Designing a minibinder against the Drosophila helicase CG8611

The target is the helicase ATP-binding domain of the probable ATP-dependent RNA helicase CG8611 from Drosophila melanogaster.

Target sequence: IPEVLQGKDVLVRSQTGSGKTLAYALPLVELLQKQQPRIQRKDGVLALVIVPTRELVMQTYELIQKLVKPYTWIVPGSLLGGESRKSEKARLRKGINILIGTPGRLVDHLLHTASFKLTKLQFLILDEADRLLELGYERDVKQLVEAIDKQRAECEDKELPQLQRMLLSATLTSQVQQLAGLTLKNPLYI

Starting binder sequence: GEEEEEEDDYLDTLAEVYIIFASWLGVDVSLSDPAVLKQWRKLRRKLREYENGEASLEEVAEAMREFADAVEESAERRRRRRRRRRSN

Structure prediction before any mutation:
Amino acid sequence: IPEVLQGKDVLVRSQTGSGKTLAYALPLVELLQKQQPRIQRKDGVLALVIVPTRELVMQTYELIQKLVKPYTWIVPGSLLGGESRKSEKARLRKGINILIGTPGRLVDHLLHTASFKLTKLQFLILDEADRLLELGYERDVKQLVEAIDKQRAECEDKELPQLQRMLLSATLTSQVQQLAGLTLKNPLYI
Amino acid sequence: GEEEEEEDDYLDTLAEVYIIFASWLGVDVSLSDPAVLKQWRKLRRKLREYENGEASLEEVAEAMREFADAVEESAERRRRRRRRRRSN
Repeated sequence: IPEVLQGKDVLVRSQTGSGKTLAYALPLVELLQKQQPRIQRKDGVLALVIVPTRELVMQTYELIQKLVKPYTWIVPGSLLGGESRKSEKARLRKGINILIGTPGRLVDHLLHTASFKLTKLQFLILDEADRLLELGYERDVKQLVEAIDKQRAECEDKELPQLQRMLLSATLTSQVQQLAGLTLKNPLYI
Repeated sequence: GEEEEEEDDYLDTLAEVYIIFASWLGVDVSLSDPAVLKQWRKLRRKLREYENGEASLEEVAEAMREFADAVEESAERRRRRRRRRRSN
């Protein structure tokens, strides 16, 4: 069973529309805090959580902030747009290990912030994928995934950890399944 | 009824997600281990209490850590049994 699960991305269907953050946030934080050697702020983004709205960015960030409180070496951060672009760039350069943002804001930093690197990314989570599509973010999500793959392929470090991807959606429309086919590799459905 | 079944599906999803994440990091997970199952039941109870407003997020996080610890301890015990068989 663990052998079958290795190397697979995941598509999760949720039957409730709210409160799904704990389904991935609890295991994510626990797995990151157990890594040896300890992750460091300068490792940059190890987990990226993509959500459809600024409100959900705030809600997700606040929850993760509480969950990582005992683990002072793990730095969460969010990109909301109410902060100056200069201040966001400074935080990204200093290091954020768990980053939450909307697709458009993330793409903006990919294009214009040289210090924003996703080379060491271990977990990519797309939350509320049906809403991401309703709000027109399909292109931005594809661009993010392509940039991540490109940065990791260009990295000279052959010991990069494997990138695991998860997509969560309340509905599994044909459009959500198409997005999953473009973003996930050999997905396991839950 | 239907609301109770939906809540149980969510909790089962959480366990599956953790098992998948743990497998990605190379942790050998066994839910048949009684110690792991005990901590899984505790975690499920705390999540239900949390959703009902009867438990804090900190209590849920502690239950999650205890479940994860049990999973790792189970994996270590299985590795030790394999080494002893090879030594004999």

All structures and binding changes here are computed predictions, not experimental observations.

Problem: Trial 1 changes the binder's Asp9 to Ser, Ser23 to Tyr and Arg65 to Tyr. Asp9 has no steady partner, Ser23 touches target Leu5, and Arg65 touches target Glu30. Could these substitutions cost the binder some of its grip?

Solution: Yes, the predicted grip loosens greatly, and the starting design remains the running best. No reliable binding arrangement emerges. Either new ring might crowd the interface, but this trial cannot separate their effects.

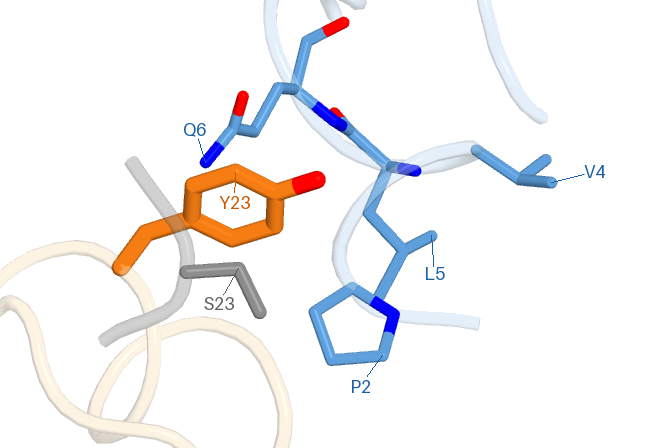
Ser23 to Tyr, overlaid on the earlier pose near target Pro2, Val4, Leu5 and Gln6, with the old side chain gray, the new one orange and target residues blue. Throughout, dashed lines are the polar contacts of just the one model drawn; the discussion ignores those that don't recur across predictions.

Problem: In trial 2, Leu57 in the binder's fourth helix lies against target Leu22, Leu63, Lys66 and Leu67. How does Leu57 to Tyr affect the thermodynamic favourability of binding?

Solution: It is predicted to fall sharply. The variant cannot be placed with confidence, which suggests that this largely greasy patch suits a branched hydrocarbon better than a flat ring with a polar tip.

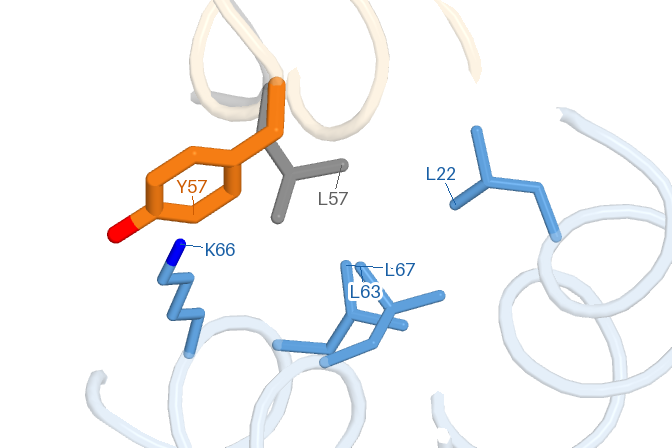
Leu57 to Tyr beside target Leu22, Leu63, Lys66 and Leu67.

Problem: Trial 3 combines Ile20 to Phe, Phe21 to Asp and Leu57 to Val. In the binder's second helix, Ile20 meets target Leu5, Val10, Leu188 and Ile190, and Phe21 meets target Pro27, Leu28, Leu31, Phe123 and Met166. Leu57 occupies its leucine-rich patch. Is this variant a stronger or weaker binder than the running best?

Solution: Much weaker, by prediction. On the target, Phe20 keeps only Leu5, Asp21 only Leu31, and Val57 only Leu63 and Lys66. Binder Trp24 loses its hydrogen bonds too. Putting a charge on an oily surface is one plausible cost among several.

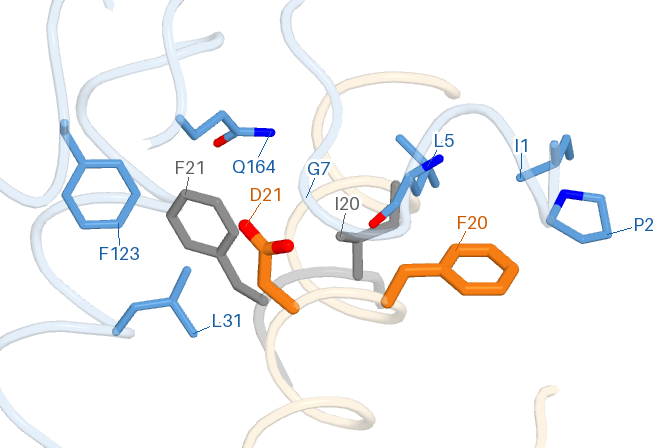
Phe21 to Asp and Ile20 to Phe near target Leu5, Leu31 and Phe123, with the old binder overlaid on the new pose.

Problem: Trial 4 changes Arg65 to Gln where the fourth helix rests on target Glu30. Could this loosen the binder's hold?

Solution: No, the predicted hold stays about as before, and the substitution is not kept. Gln65 still touches target Glu30, so the positive charge seems dispensable.

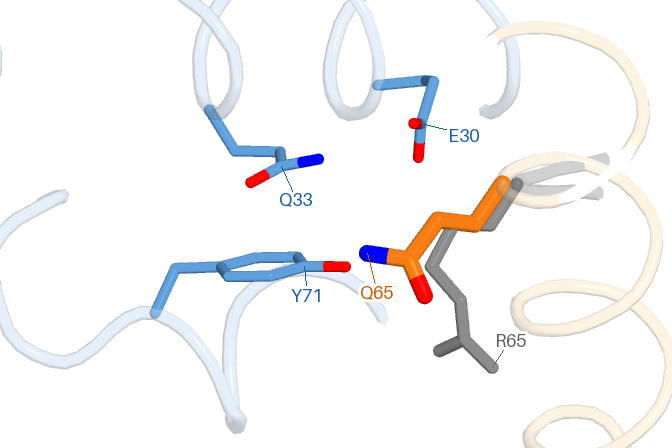
Arg65 to Gln near target Glu30, Gln33 and Tyr71.

Problem: Trial 5 changes Glu72 to Arg, reversing a charge that forms a salt bridge with target Lys34. What happens to the favourability of binding?

Solution: It is essentially unaffected in the prediction, so Glu72 stays. Arg72 still lies against target Lys34 despite their like charges. Water may screen this pair enough that neither attraction nor repulsion matters much.

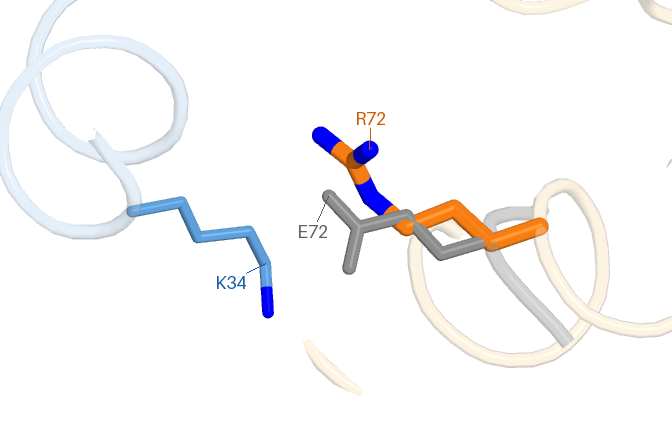
Glu72 to Arg beside target Lys34.

Problem: Trial 6 changes Phe21 to Met, replacing the ring that spans target Pro27, Leu28, Leu31, Phe123 and Met166. Does the variant bind more strongly or more weakly?

Solution: Neither, it is predicted to be about on par, and it is not kept. Met21 touches only target Pro27, and binder Trp24 loses its hydrogen bonds. The contacts do not explain why so little changes.

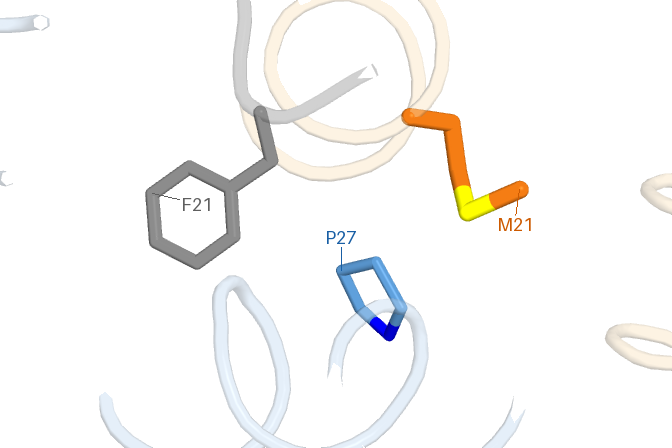
Phe21 to Met beside target Pro27, with the old binder overlaid on the new pose.

Problem: Trial 7 changes Leu25 to Met in the second helix, against target Leu31 and Phe123. Could this cost some grip?

Solution: No, the modelled grip is much the same, and Leu25 stays. Met25 keeps target Leu31 but not Phe123, while binder Val17 picks up target Ala23. Either flexible, nonpolar side chain appears adequate.

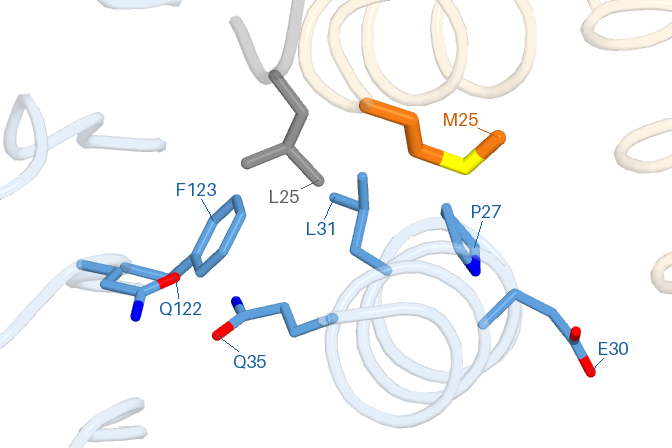
Leu25 to Met near target Pro27, Leu31 and Phe123.

Problem: Trial 8 makes Tyr10 to Phe, Ala22 to Leu and Tyr50 to His. Tyr10 hydrogen bonds to the backbone of target Gly19 and touches Lys20, Ala22 grazes target Leu31, and Tyr50 rests on target Leu22. How is the favourability of binding affected?

Solution: It goes down in the prediction. Phe10 keeps its neighbours but has no hydroxyl for the hydrogen bond. Binder Leu22 settles against target Leu31, while His50 only brushes target Leu22. The losses may outweigh the added packing.

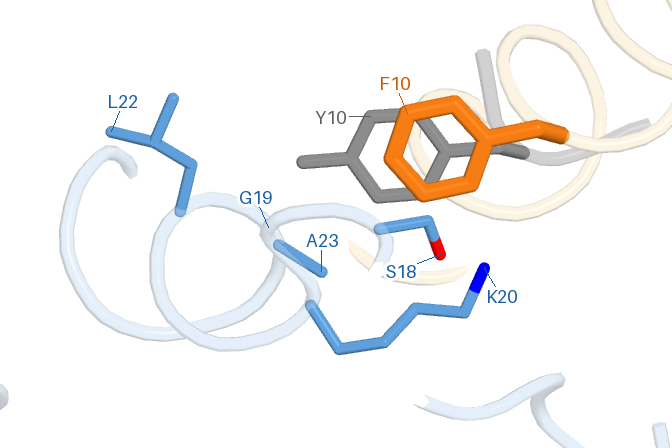
Tyr10 to Phe near target Gly19 and Lys20.

Problem: Trial 9 brings Ile19 to Met, Leu57 to Trp and Met64 to Phe. Ile19 skims target Leu5, Leu57 sits in the leucine-rich patch, and Met64 covers target Leu26, Pro27 and Glu30. Is the variant stronger or weaker than the running best?

Solution: Weaker, as modelled. Met19 has no lasting partner, Phe64 keeps the methionine's contacts, and Trp57 retains only target Lys66 and Leu67. Poor fit at 57 may contribute, although bulk alone is an incomplete explanation, since the smaller tyrosine fares worse.

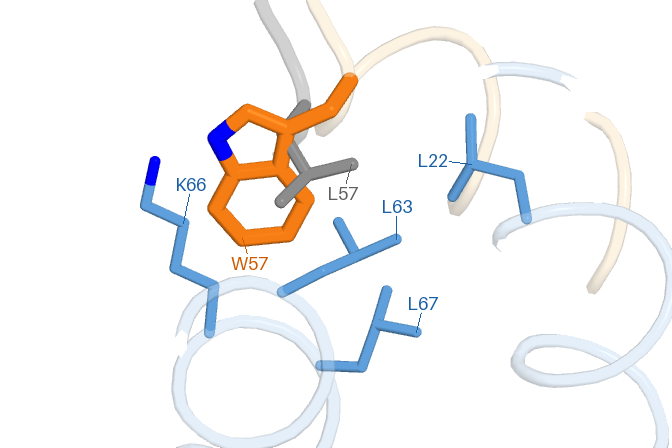
Leu57 to Trp beside target Leu22, Leu63, Lys66 and Leu67.

Problem: Trial 10 makes Arg65 to Tyr alone, at the contact with target Glu30. Could the binder lose some of its hold?

Solution: Yes, the predicted hold weakens greatly. Tyr65 just brushes target Glu30 and Tyr71, and binder Asp69 loses its salt bridge to target Lys34. Since glutamine is tolerated, the rigid ring is a likelier cause than the missing charge.

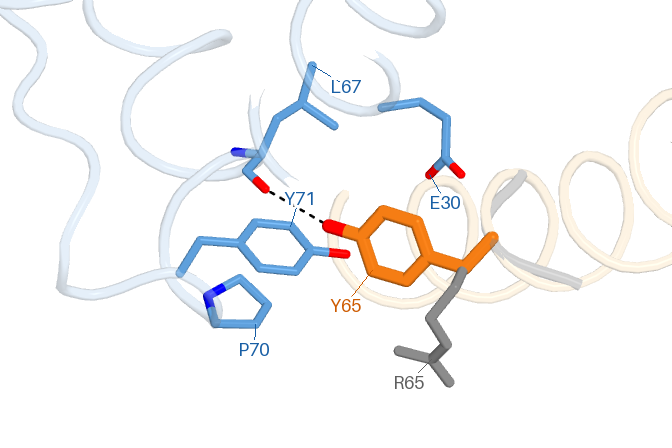
Arg65 to Tyr near target Glu30, Pro70 and Tyr71.

Problem: Trial 11 combines Glu6 to Tyr, Asp9 to Val and Ala61 to Phe. Glu6, in the first helix, touches target Gln15, Asp9 has no steady partner, and Ala61 is just within reach of target Leu26 and Leu67. How does the favourability of binding respond?

Solution: The computed favourability drops. Tyr6 and Val9 make no steady contact, while Phe61 presses on both leucines. The binder shifts, and its Val17 leaves target Met166. Filling one gap may displace packing elsewhere.

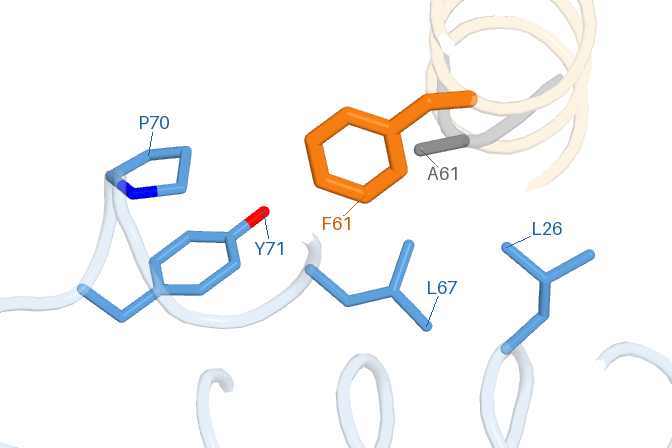
Ala61 to Phe near target Leu26 and Leu67.

Problem: Trial 12 changes Tyr50 to Ser in the third helix, where the ring lies on target Leu22. Is this a stronger or weaker binder?

Solution: It is predicted to be weaker. Ser50 makes no stable target contact. Together with the slight touch of histidine in trial 8, this suggests that the position needs enough reach to cover the leucine.

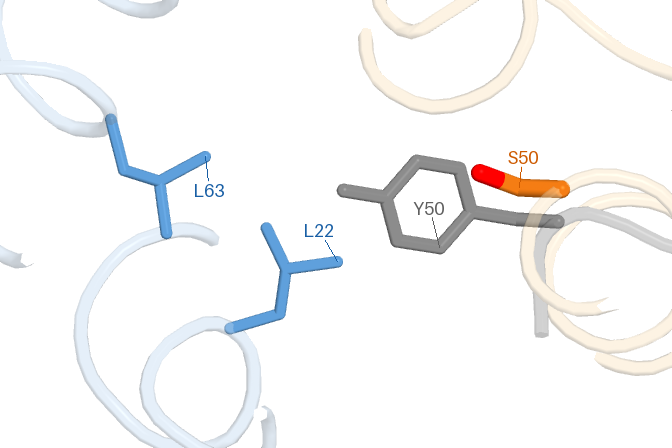
Tyr50 to Ser near target Leu22 and Leu63.

Problem: Trial 13 makes Asp9 to Trp, Ile20 to Val and Val60 to Gly. Asp9 is unpartnered, Ile20 meets target Leu5, Val10, Leu188 and Ile190, and Val60 touches target Leu26. Could these substitutions cost some grip?

Solution: No, the predicted grip is about unchanged, and none is kept. Val20 retains only target Val10 and Gly60 loses contact. However, Trp9 reaches target Ser14, Gln15 and Lys20, and binder Leu14 and Leu47 take over target Leu26. Gains and losses may cancel.

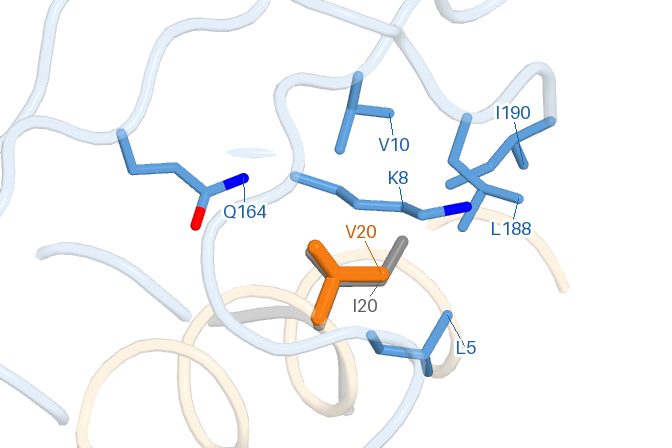
Ile20 to Val near target Leu5, Val10, Leu188 and Ile190.

Problem: Trial 14 combines Glu6 to Gln, Trp24 to Lys and Met64 to Trp. Glu6 touches target Gln15, and Met64 covers target Leu26, Pro27 and Glu30. Trp24 packs against target Lys8, Val10, Phe123 and Gln164, hydrogen bonding to Gln164 and the Lys8 backbone. How is the favourability of binding affected?

Solution: It is predicted to fall. Gln6 loses contact, while Trp64 keeps the old partners and hydrogen bonds to the backbone of target Leu26. Lys24 touches only target Gln162 and Gln164, making the lost ring a plausible but unproven cause.

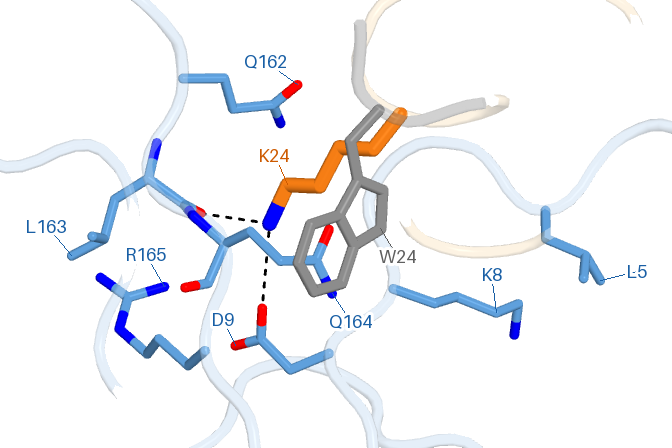
Trp24 to Lys near target Lys8, Gln162 and Gln164.

Problem: Trial 15 makes Asp9 to Ser, Ile20 to Lys and Asp28 to Asn. Asp9 is unpartnered, Ile20 sits on the hydrophobic surface around target Val10, and the loop residue Asp28 grazes target Pro2. Is the variant stronger or weaker?

Solution: Far weaker in the prediction, with no dependable placement on the target. A charge at the greasy position 20 is a reasonable suspect, though it is not tested alone.

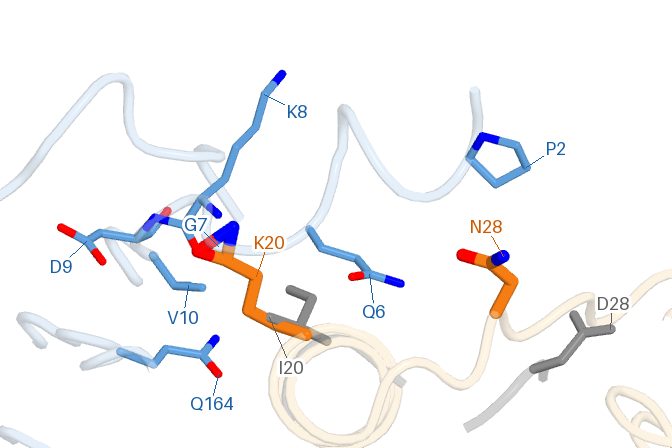
Ile20 to Lys and Asp28 to Asn near target Pro2, Lys8 and Val10.

Problem: Trial 16 changes Leu57 to His, against target Leu22, Leu63, Lys66 and Leu67. Could this loosen the grip?

Solution: Yes, the modelled grip loosens greatly. His57 keeps only target Leu63 and Lys66. Every replacement tried here covers less of the patch or leaves the binder unplaced, suggesting that both leucine's shape and its nonpolar character matter.

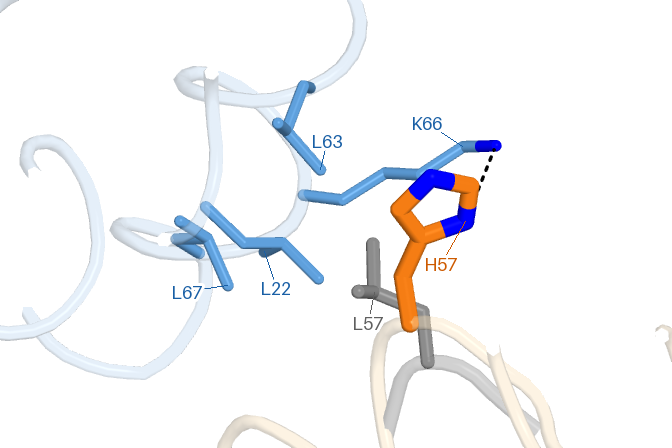
Leu57 to His beside target Leu22, Leu63, Lys66 and Leu67.

Problem: Trial 17 changes Ala22 to Gly, removing a second-helix methyl group that only grazes target Leu31. How is the favourability of binding affected?

Solution: It is predicted to rise sharply, and this variant becomes the running best. Gly22 has no steady contact, but the binder shifts. Its Glu16 trades target Ile190 for Val12, its Val17 gains target Ala23 and Pro27, and its Tyr10 and Leu14 leave target Lys20 and Ala23, respectively. Removing the methyl may let the helix seat differently, though the contacts alone do not explain so large a gain.

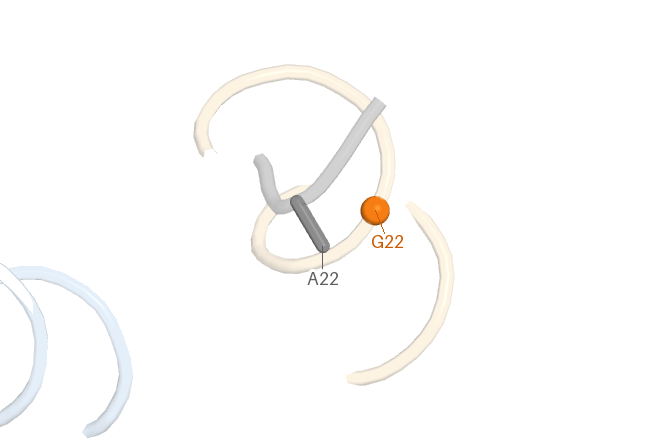
Ala22 to Gly, with the old binder overlaid on the new pose and no target residue near enough to draw.

Problem: Trial 18 adds Glu16 to Gln, Phe21 to Tyr and Ser23 to Ala to the Gly22 design. Glu16 now touches target Val12 and Ala23, Phe21 touches target Pro27 and Leu31, and Ser23 hydrogen bonds to the backbones of target Gly7 and Lys8. Is the variant stronger or weaker than the running best?

Solution: Stronger, by prediction, and all three substitutions are kept. Gln16 and Tyr21 preserve their predecessors' contacts, and binder Ala23 makes a backbone hydrogen bond with target Lys8. Neutral glutamine may suit its nonpolar neighbours, and alanine may steady the helix, but no single substitution can be credited.

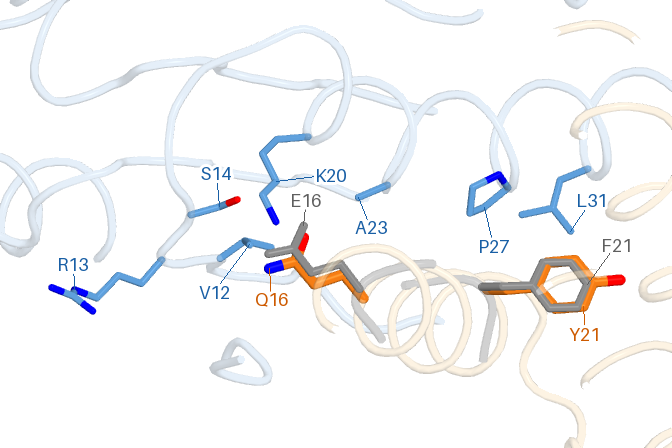
Glu16 to Gln and Phe21 to Tyr near target Val12, Ala23, Pro27 and Leu31.

The overall best design carries Gln16, Tyr21, Gly22 and Ala23. It has a confidently modelled interface and is predicted to bind far better than the start.

Final binder sequence: GEEEEEEDDYLDTLAQVYIIYGAWLGVDVSLSDPAVLKQWRKLRRKLREYENGEASLEEVAEAMREFADAVEESAERRRRRRRRRRSN

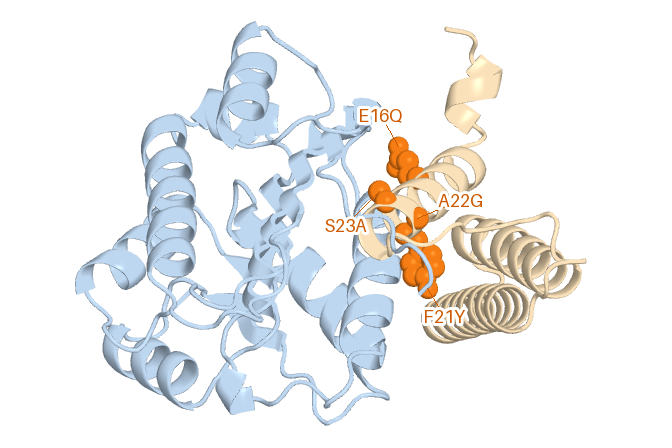
The final complex, with the target pale blue, the binder pale orange and the side chains that differ from the start as orange spheres.

The predictions favor a largely nonpolar face on the binder's second helix. In the final pose, binder Trp24 occupies the site Phe21 first held, among target Pro27, Leu28, Leu31, Phe123 and Met166. Binder Val17, Ile19, Ile20, Tyr21 and Leu25 extend the packing from target Ala23 and Leu31 to Leu188 and Ile190. Glycine at 22 gives the clearest predicted gain, with neutral Gln16 and small Ala23 as part of a further one.

Elsewhere, the predictions favor leucine at binder position 57 against target Leu63, Lys66 and Leu67, a long ring such as Tyr50 over target Leu22, and a flexible polar side chain at 65 beside target Glu30. Binder Val60 and Met64 cover target Leu26, and Asp69 pairs with target Lys34, while the charge at 72 matters little. They disfavor tyrosine or histidine at 57, tyrosine at 65 and serine at 50. Charges at 20, 21 and 24 also look best avoided, although that evidence comes only from combined substitutions.